Interviewer: The site includes the methionine at the very start of the target chain. What is this protein?

Designer: A bacterial Mop domain-containing protein, possibly just one domain of it. Our binder is a nanobody, numbered sequentially. Nothing here has been made or tested, so all structures and outcomes are predictions.

Interviewer: Here is the target: MKLSARNQLEGTVTLVKAGPINAEVVIDAGGQKITSIISLDALEELGIKEGSTVTALFKASSVLLMA

And the starting nanobody: QVQLQESGGGLVAAGGSLRLSCAASGNKLLLLIMGWYRQAPGKERELVASIFYDGGPDYADSVKGRFTISRDNAKNTVYLAMASLKPEDTAVYYCAAILADYADIIVIPKNPPIYWGQGTQVTVSS

How do they meet?

Designer: The binder's CDR3 pairs backbones with the target strand from Thr53 to Leu57, and its Val107 sits among target Ile27, Ile48 and Val54. Binder CDR1, CDR2 and framework residues surround target Met1.

Interviewer: The first round tries Y53I/A103Y, in CDR2 and CDR3.

Designer: It scores below the start, which remains the incumbent. Ile53 loses the tyrosine's contact with target Lys59. Tyr103 reaches target Ile37, Ile38 and Ser39, but binder Ile105 loses its hydrogen bond to target Ser36, so the added bulk may disturb the loop.

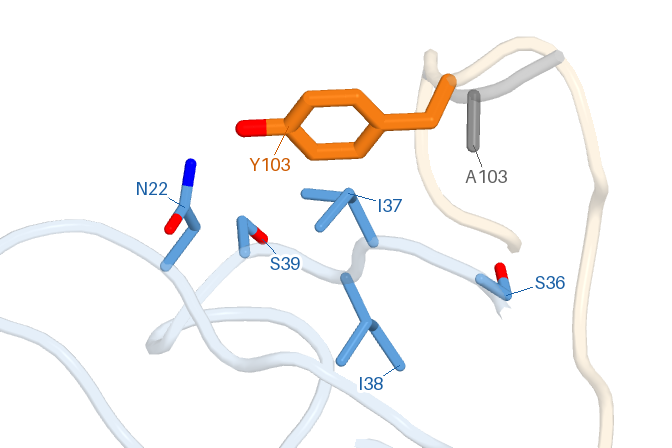
A103Y beside target Ile37, Ile38 and Ser39, with the old side chain gray, the new one orange and the target blue. Only one of the repeated predictions is pictured each time, with dashes for its possible hydrogen bonds; some don't hold up in repeat predictions, and the text doesn't count them.

Interviewer: What about F52L/P57A, both in CDR2?

Designer: It ranks about level and is not kept. Leu52 retains target Ala5 but gives up Leu3, and binder position 57 has no lasting contact either way. Binder Asp54 also loses its salt bridge to target Lys59, at no evident net cost.

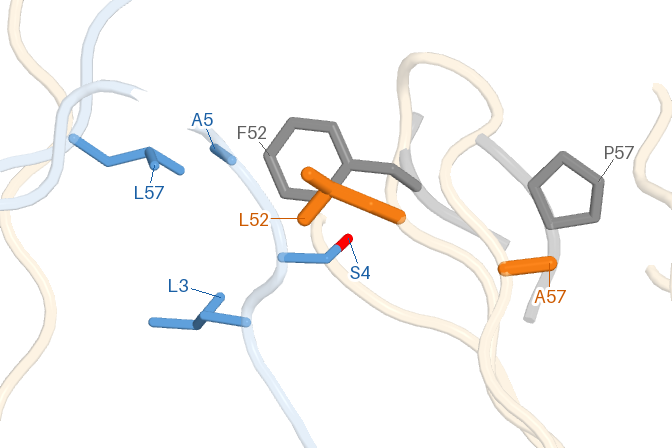
F52L/P57A with target Leu3, Ser4, Ala5 and Leu57.

Interviewer: And M34F/A97I, in CDR1 and CDR3?

Designer: Essentially a tie, so the incumbent stays. Both original residues only graze target Met1. Phe34 does likewise and Ile97 makes no consistent contact, so the larger side chains add little.

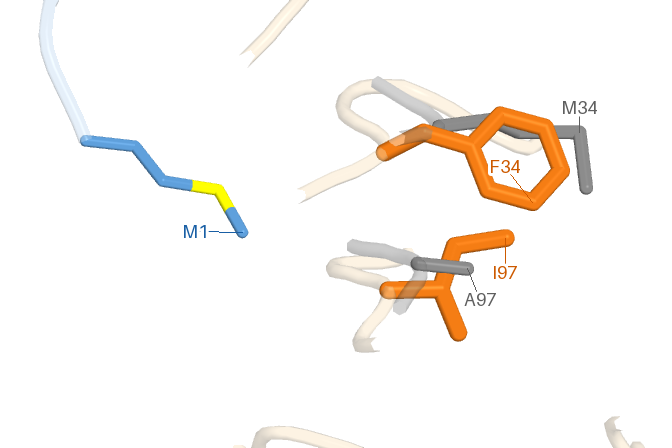
M34F/A97I near target Met1.

Interviewer: Next is A100G/A103S, within CDR3.

Designer: This ranks higher and becomes the incumbent. Both positions touch the target only lightly, before and after. Elsewhere, binder Leu29, Leu47 and Leu99 gain target Asp41, Lys2 and Glu45 respectively, while binder Ile105 loses target Ala56 and Phe58. Glycine's flexibility may let the loop resettle, but neither change is isolated.

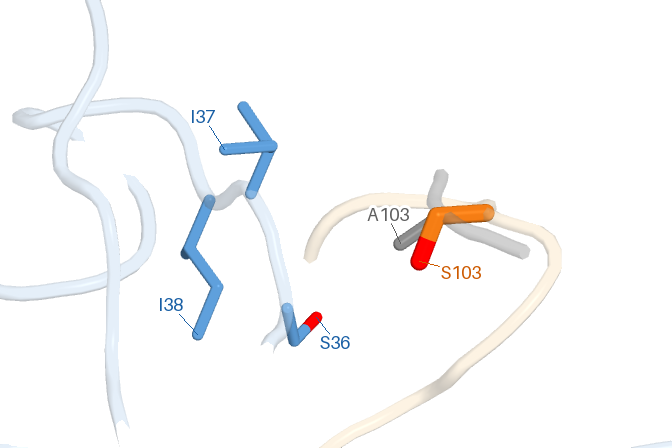
A103S beside target Ser36, Ile37 and Ile38.

Interviewer: How does D54Y/L99V fare, in CDR2 and CDR3?

Designer: It scores below the incumbent. Binder Asp54 forms salt bridges with target Arg6 and Lys59, whereas tyrosine merely rests against Lys59. Val99 still meets target Glu45, making the lost charge the likelier cause.

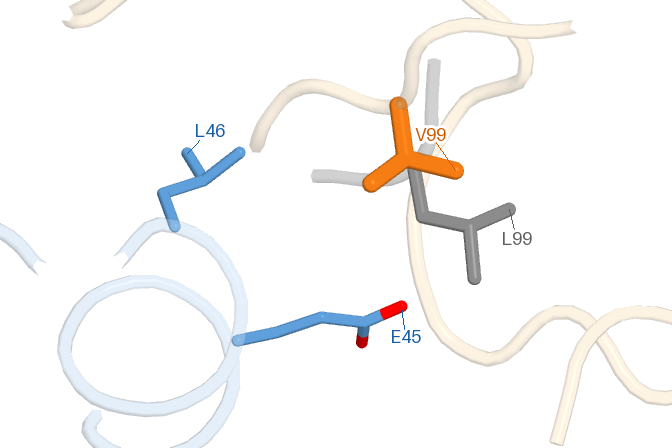
L99V near target Glu45 and Leu46.

Interviewer: Then L29R/S50L, in CDR1 and CDR2?

Designer: Far lower in rank, even though Arg29 forms a salt bridge with target Glu45. Leu50 cannot make serine's hydrogen bond to the target Lys2 backbone, and binder Ile33 loses target Met1 and Leu3. Leucine may crowd that corner.

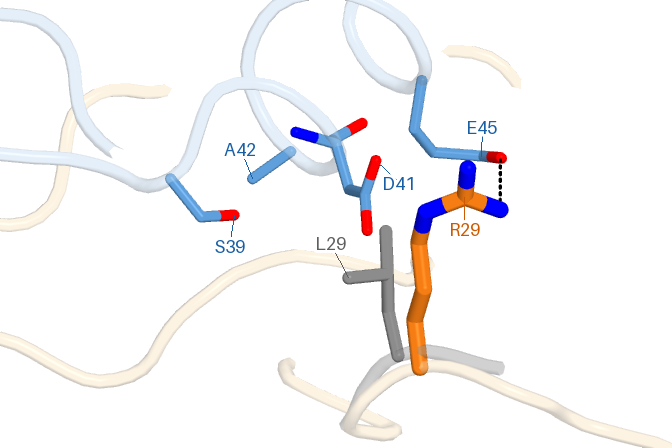
L29R with target Ser39, Asp41, Ala42 and Glu45.

Interviewer: What happens with F52L/D58H, in CDR2?

Designer: It scores above the incumbent and replaces it. Leu52 keeps target Leu3 and releases Arg6. His58 gives up aspartate's hydrogen bond to target Ser4 but lies along Lys2, Leu3 and Ser4. That broader fit may help, though the credit belongs to the pair.

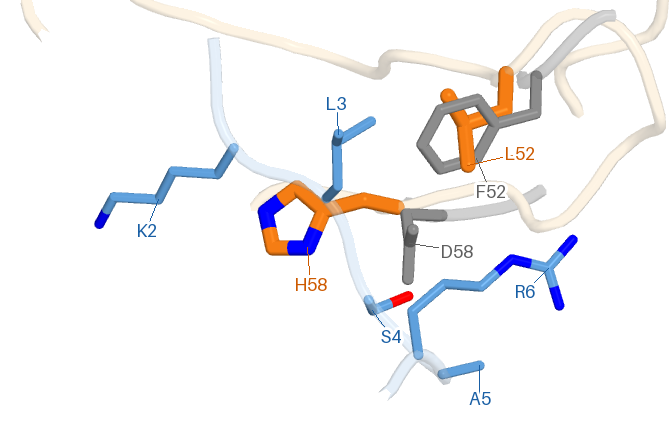
D58H/F52L along target Lys2 through Arg6.

Interviewer: Now I33V/P109Y, in CDR1 and CDR3.

Designer: It ranks far lower, with no reliable docking. In the incumbent, Ile33 covers target Met1 and Leu3, and Pro109 fits against target Leu46 and Ile48. Shortening one or enlarging the other could spoil these hydrophobic fits.

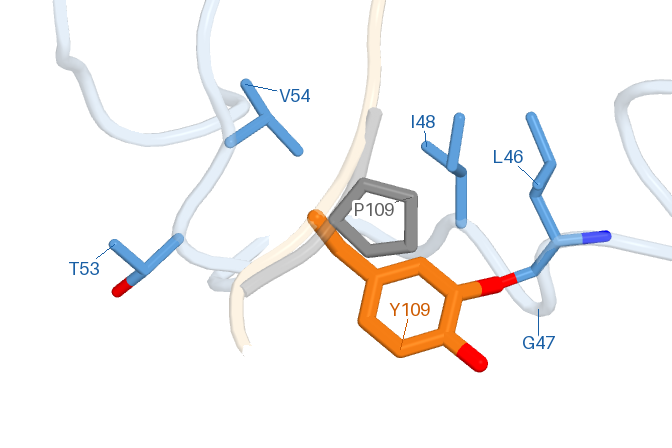
P109Y with target Leu46, Ile48 and Val54.

Interviewer: And the conservative CDR3 pair V107L/K110R?

Designer: The score falls far below the incumbent's. Arg110 preserves lysine's contacts with target Thr53. Leu107 keeps target Ile27 and Ile48 but trades Ile38 and Val54 for Val25, Ser36 and Ala56. The pocket seems to select for shape as well as hydrophobicity.

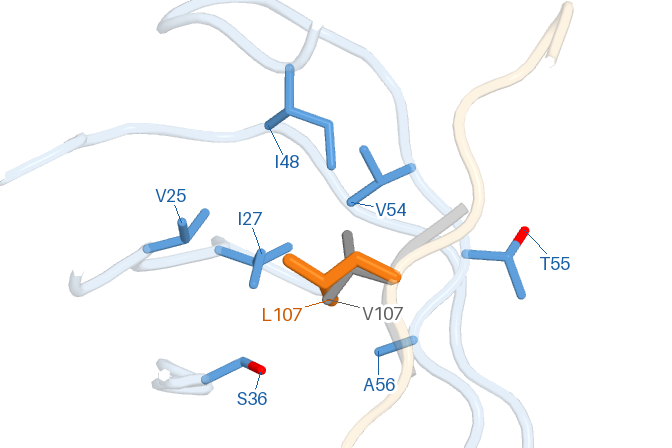
V107L among target Val25, Ile27, Ser36, Ile48 and Ala56.

Interviewer: What of L29F/D101P, in CDR1 and CDR3?

Designer: That ranks lower. Phe29 meets the same target residues as leucine. Pro101 reaches target Ile38 and Leu46 but loses aspartate's hydrogen bonds to Ser39, probably a poor exchange.

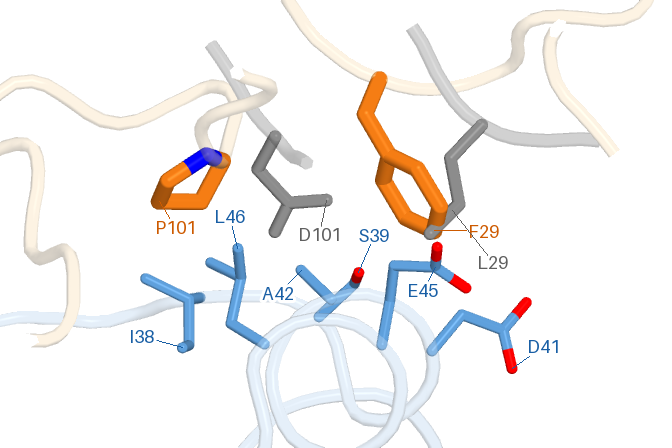
L29F/D101P near target Ser39, Asp41, Ala42 and Glu45.

Interviewer: Take K110T/P113D, late in CDR3.

Designer: The incumbent scores above it. Thr110 keeps the backbone pairing and adds hydrogen bonds to target Val54 and Thr55. However, Asp113 abandons proline's contact with target Leu46, and binder Val107 loses target Ile48. Those nonpolar losses may outweigh the new bonds.

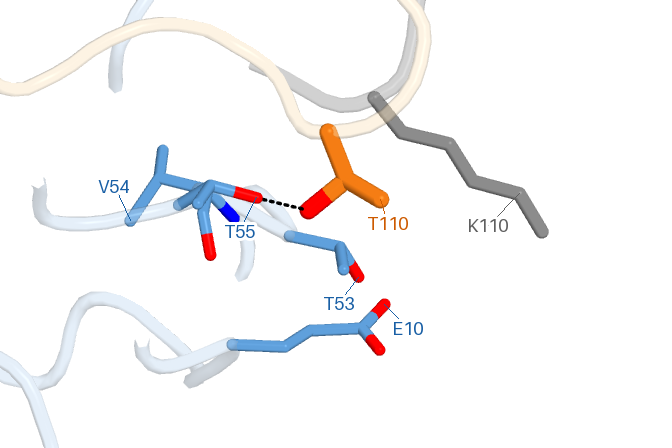
K110T with target Glu10, Thr53, Val54 and Thr55.

Interviewer: How about S103T/V107S, also in CDR3?

Designer: It ranks far lower and has no dependable binding position. Binder Ser103 only brushes the target, while Val107 fills a hydrophobic pocket. A small polar serine there is the likelier problem.

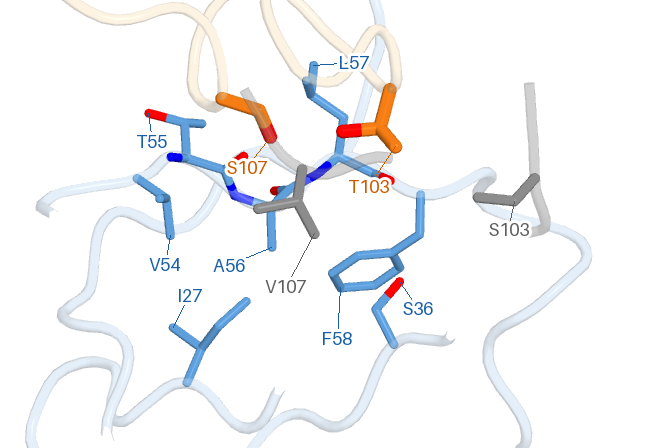
V107S/S103T laid onto the earlier design's pose, with target Ile27, Ser36 and Val54.

Interviewer: And S50G/P112R, in CDR2 and CDR3?

Designer: Far below the incumbent. Gly50 loses serine's contact with target Met1 and its hydrogen bond to Lys2. Position 112 is marginal, skimming target Leu46 as proline and Met1 as arginine. Both replacements for binder Ser50 remove its hydroxyl, suggesting that group matters.

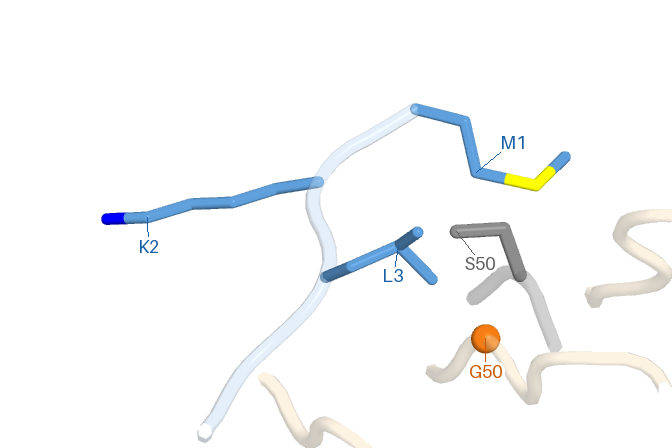
S50G beside target Met1, Lys2 and Leu3.

Interviewer: Next comes G100L/Y115F, in CDR3.

Designer: This scores far below the incumbent, and its placement is uncertain. Phe115 lacks the hydroxyl that bonds to target Glu45, while Leu100 adds bulk where glycine lies near target Ala42 and Leu46. Either could be responsible.

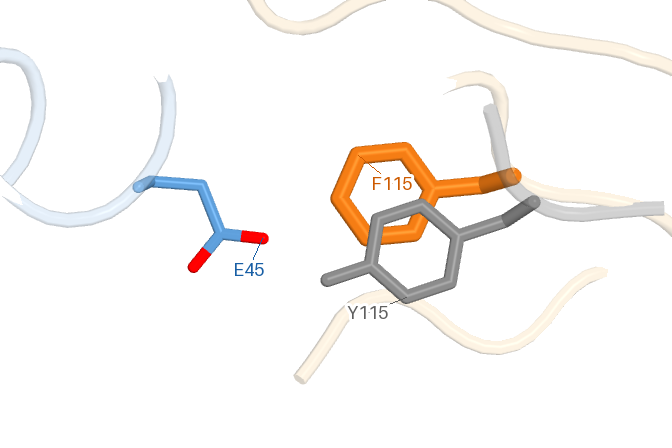
Y115F with target Glu45.

Interviewer: What does D101S/V107R do in that loop?

Designer: It ranks far lower, without a credible docked structure. Serine replaces the aspartate bonded to target Ser39, and arginine would bring a long, charged side chain into valine's nonpolar pocket, which is probably costly.

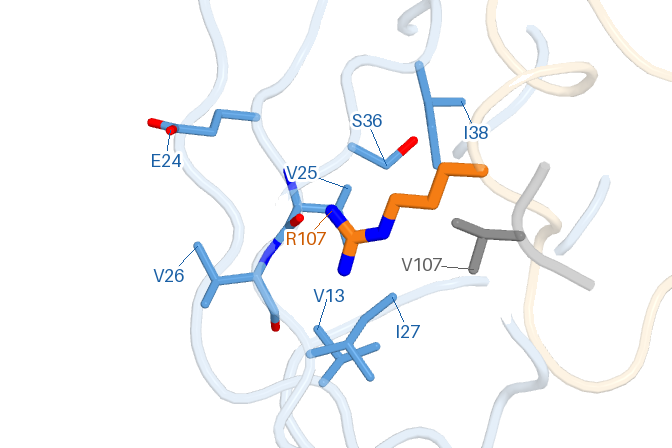
V107R laid onto the earlier design's pose, with target Val25, Ile27, Ser36 and Ile38.

Interviewer: And G100S/Y102F, again in CDR3?

Designer: Its score is far below the incumbent's. Ser100 grazes target Leu46, and Phe102 loses tyrosine's faint contact with target Lys59. Such small differences hardly explain the drop, although binder Leu29 also loses target Asp41, and binder Leu47 loses target Met1 and Lys2.

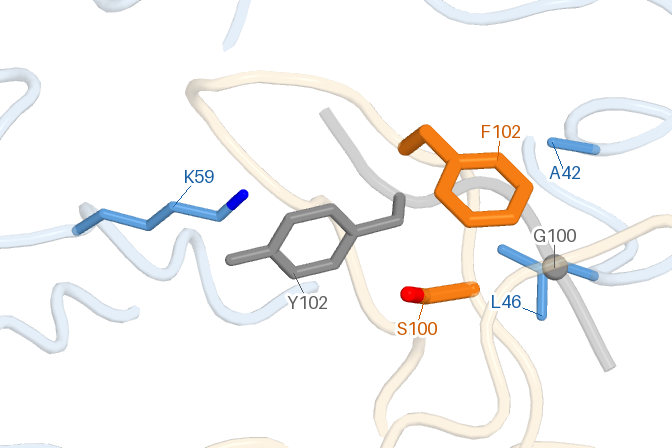
G100S/Y102F with target Ala42, Leu46 and Lys59.

Interviewer: What about L52F/G100A, restoring starting residues in CDR2 and CDR3?

Designer: It ranks far lower. Phe52 meets target Ala5 and Leu57 instead of Leu3, and Ala100 only skims target Leu46. Binder Leu29 and Leu47 lose the same contacts as in the previous round. Even a small side chain at 100 may shift the binder, though every change there comes with another.

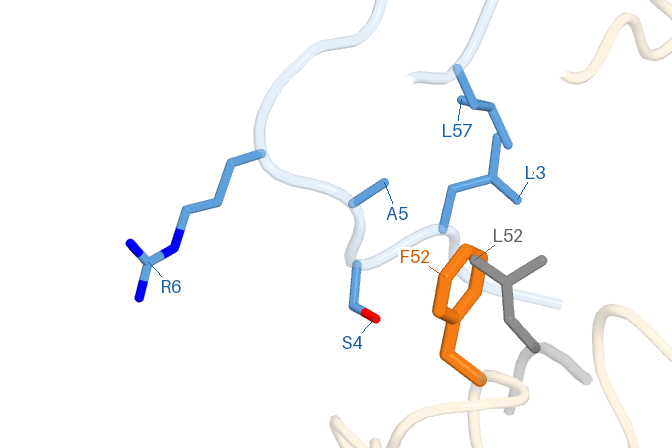
L52F with target Leu3, Ala5 and Leu57.

Interviewer: Which design stands at the end?

Designer: The one carrying F52L/D58H/A100G/A103S. It ranks far higher than the start and has a confidently predicted interface: QVQLQESGGGLVAAGGSLRLSCAASGNKLLLLIMGWYRQAPGKERELVASILYDGGPHYADSVKGRFTISRDNAKNTVYLAMASLKPEDTAVYYCAAILGDYSDIIVIPKNPPIYWGQGTQVTVSS

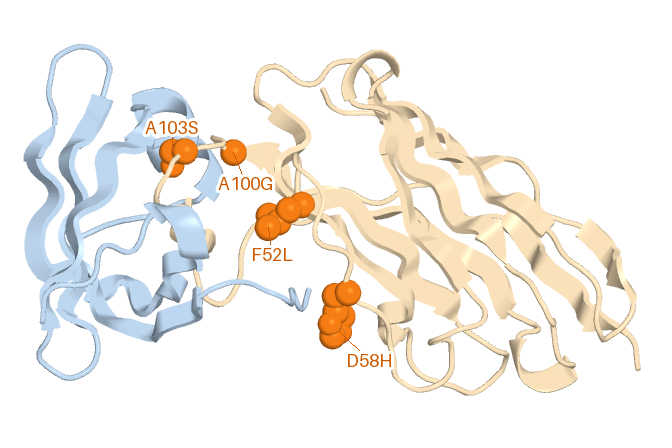
The final complex, with the target pale blue, the binder pale orange and the changed side chains as orange spheres.

Interviewer: So what does this target want from a binder?

Designer: The predictions favor a CDR3 that pairs with the target strand through the backbones of Ile106, Ile108 and Lys110. Compact, hydrophobic Val107 fills the pocket, with Pro109 and Pro113 against target Leu46 and flexible glycine at binder position 100.

Around the target's first residues, they favor nonpolar contact from binder Ile33, Leu47 and Leu52, a small hydrogen-bonding side chain at Ser50, and the ring of His58. Polar support comes from binder Asp101 at target Ser39, binder Tyr115 at target Glu45, and probably the negative charge of binder Asp54.

They disfavor larger, polar or charged residues at binder position 107, any side chain at 100, and removal of those polar anchors. New contacts often fail to compensate for disturbed ones. Since all changes come in pairs, each single-position preference remains an inference.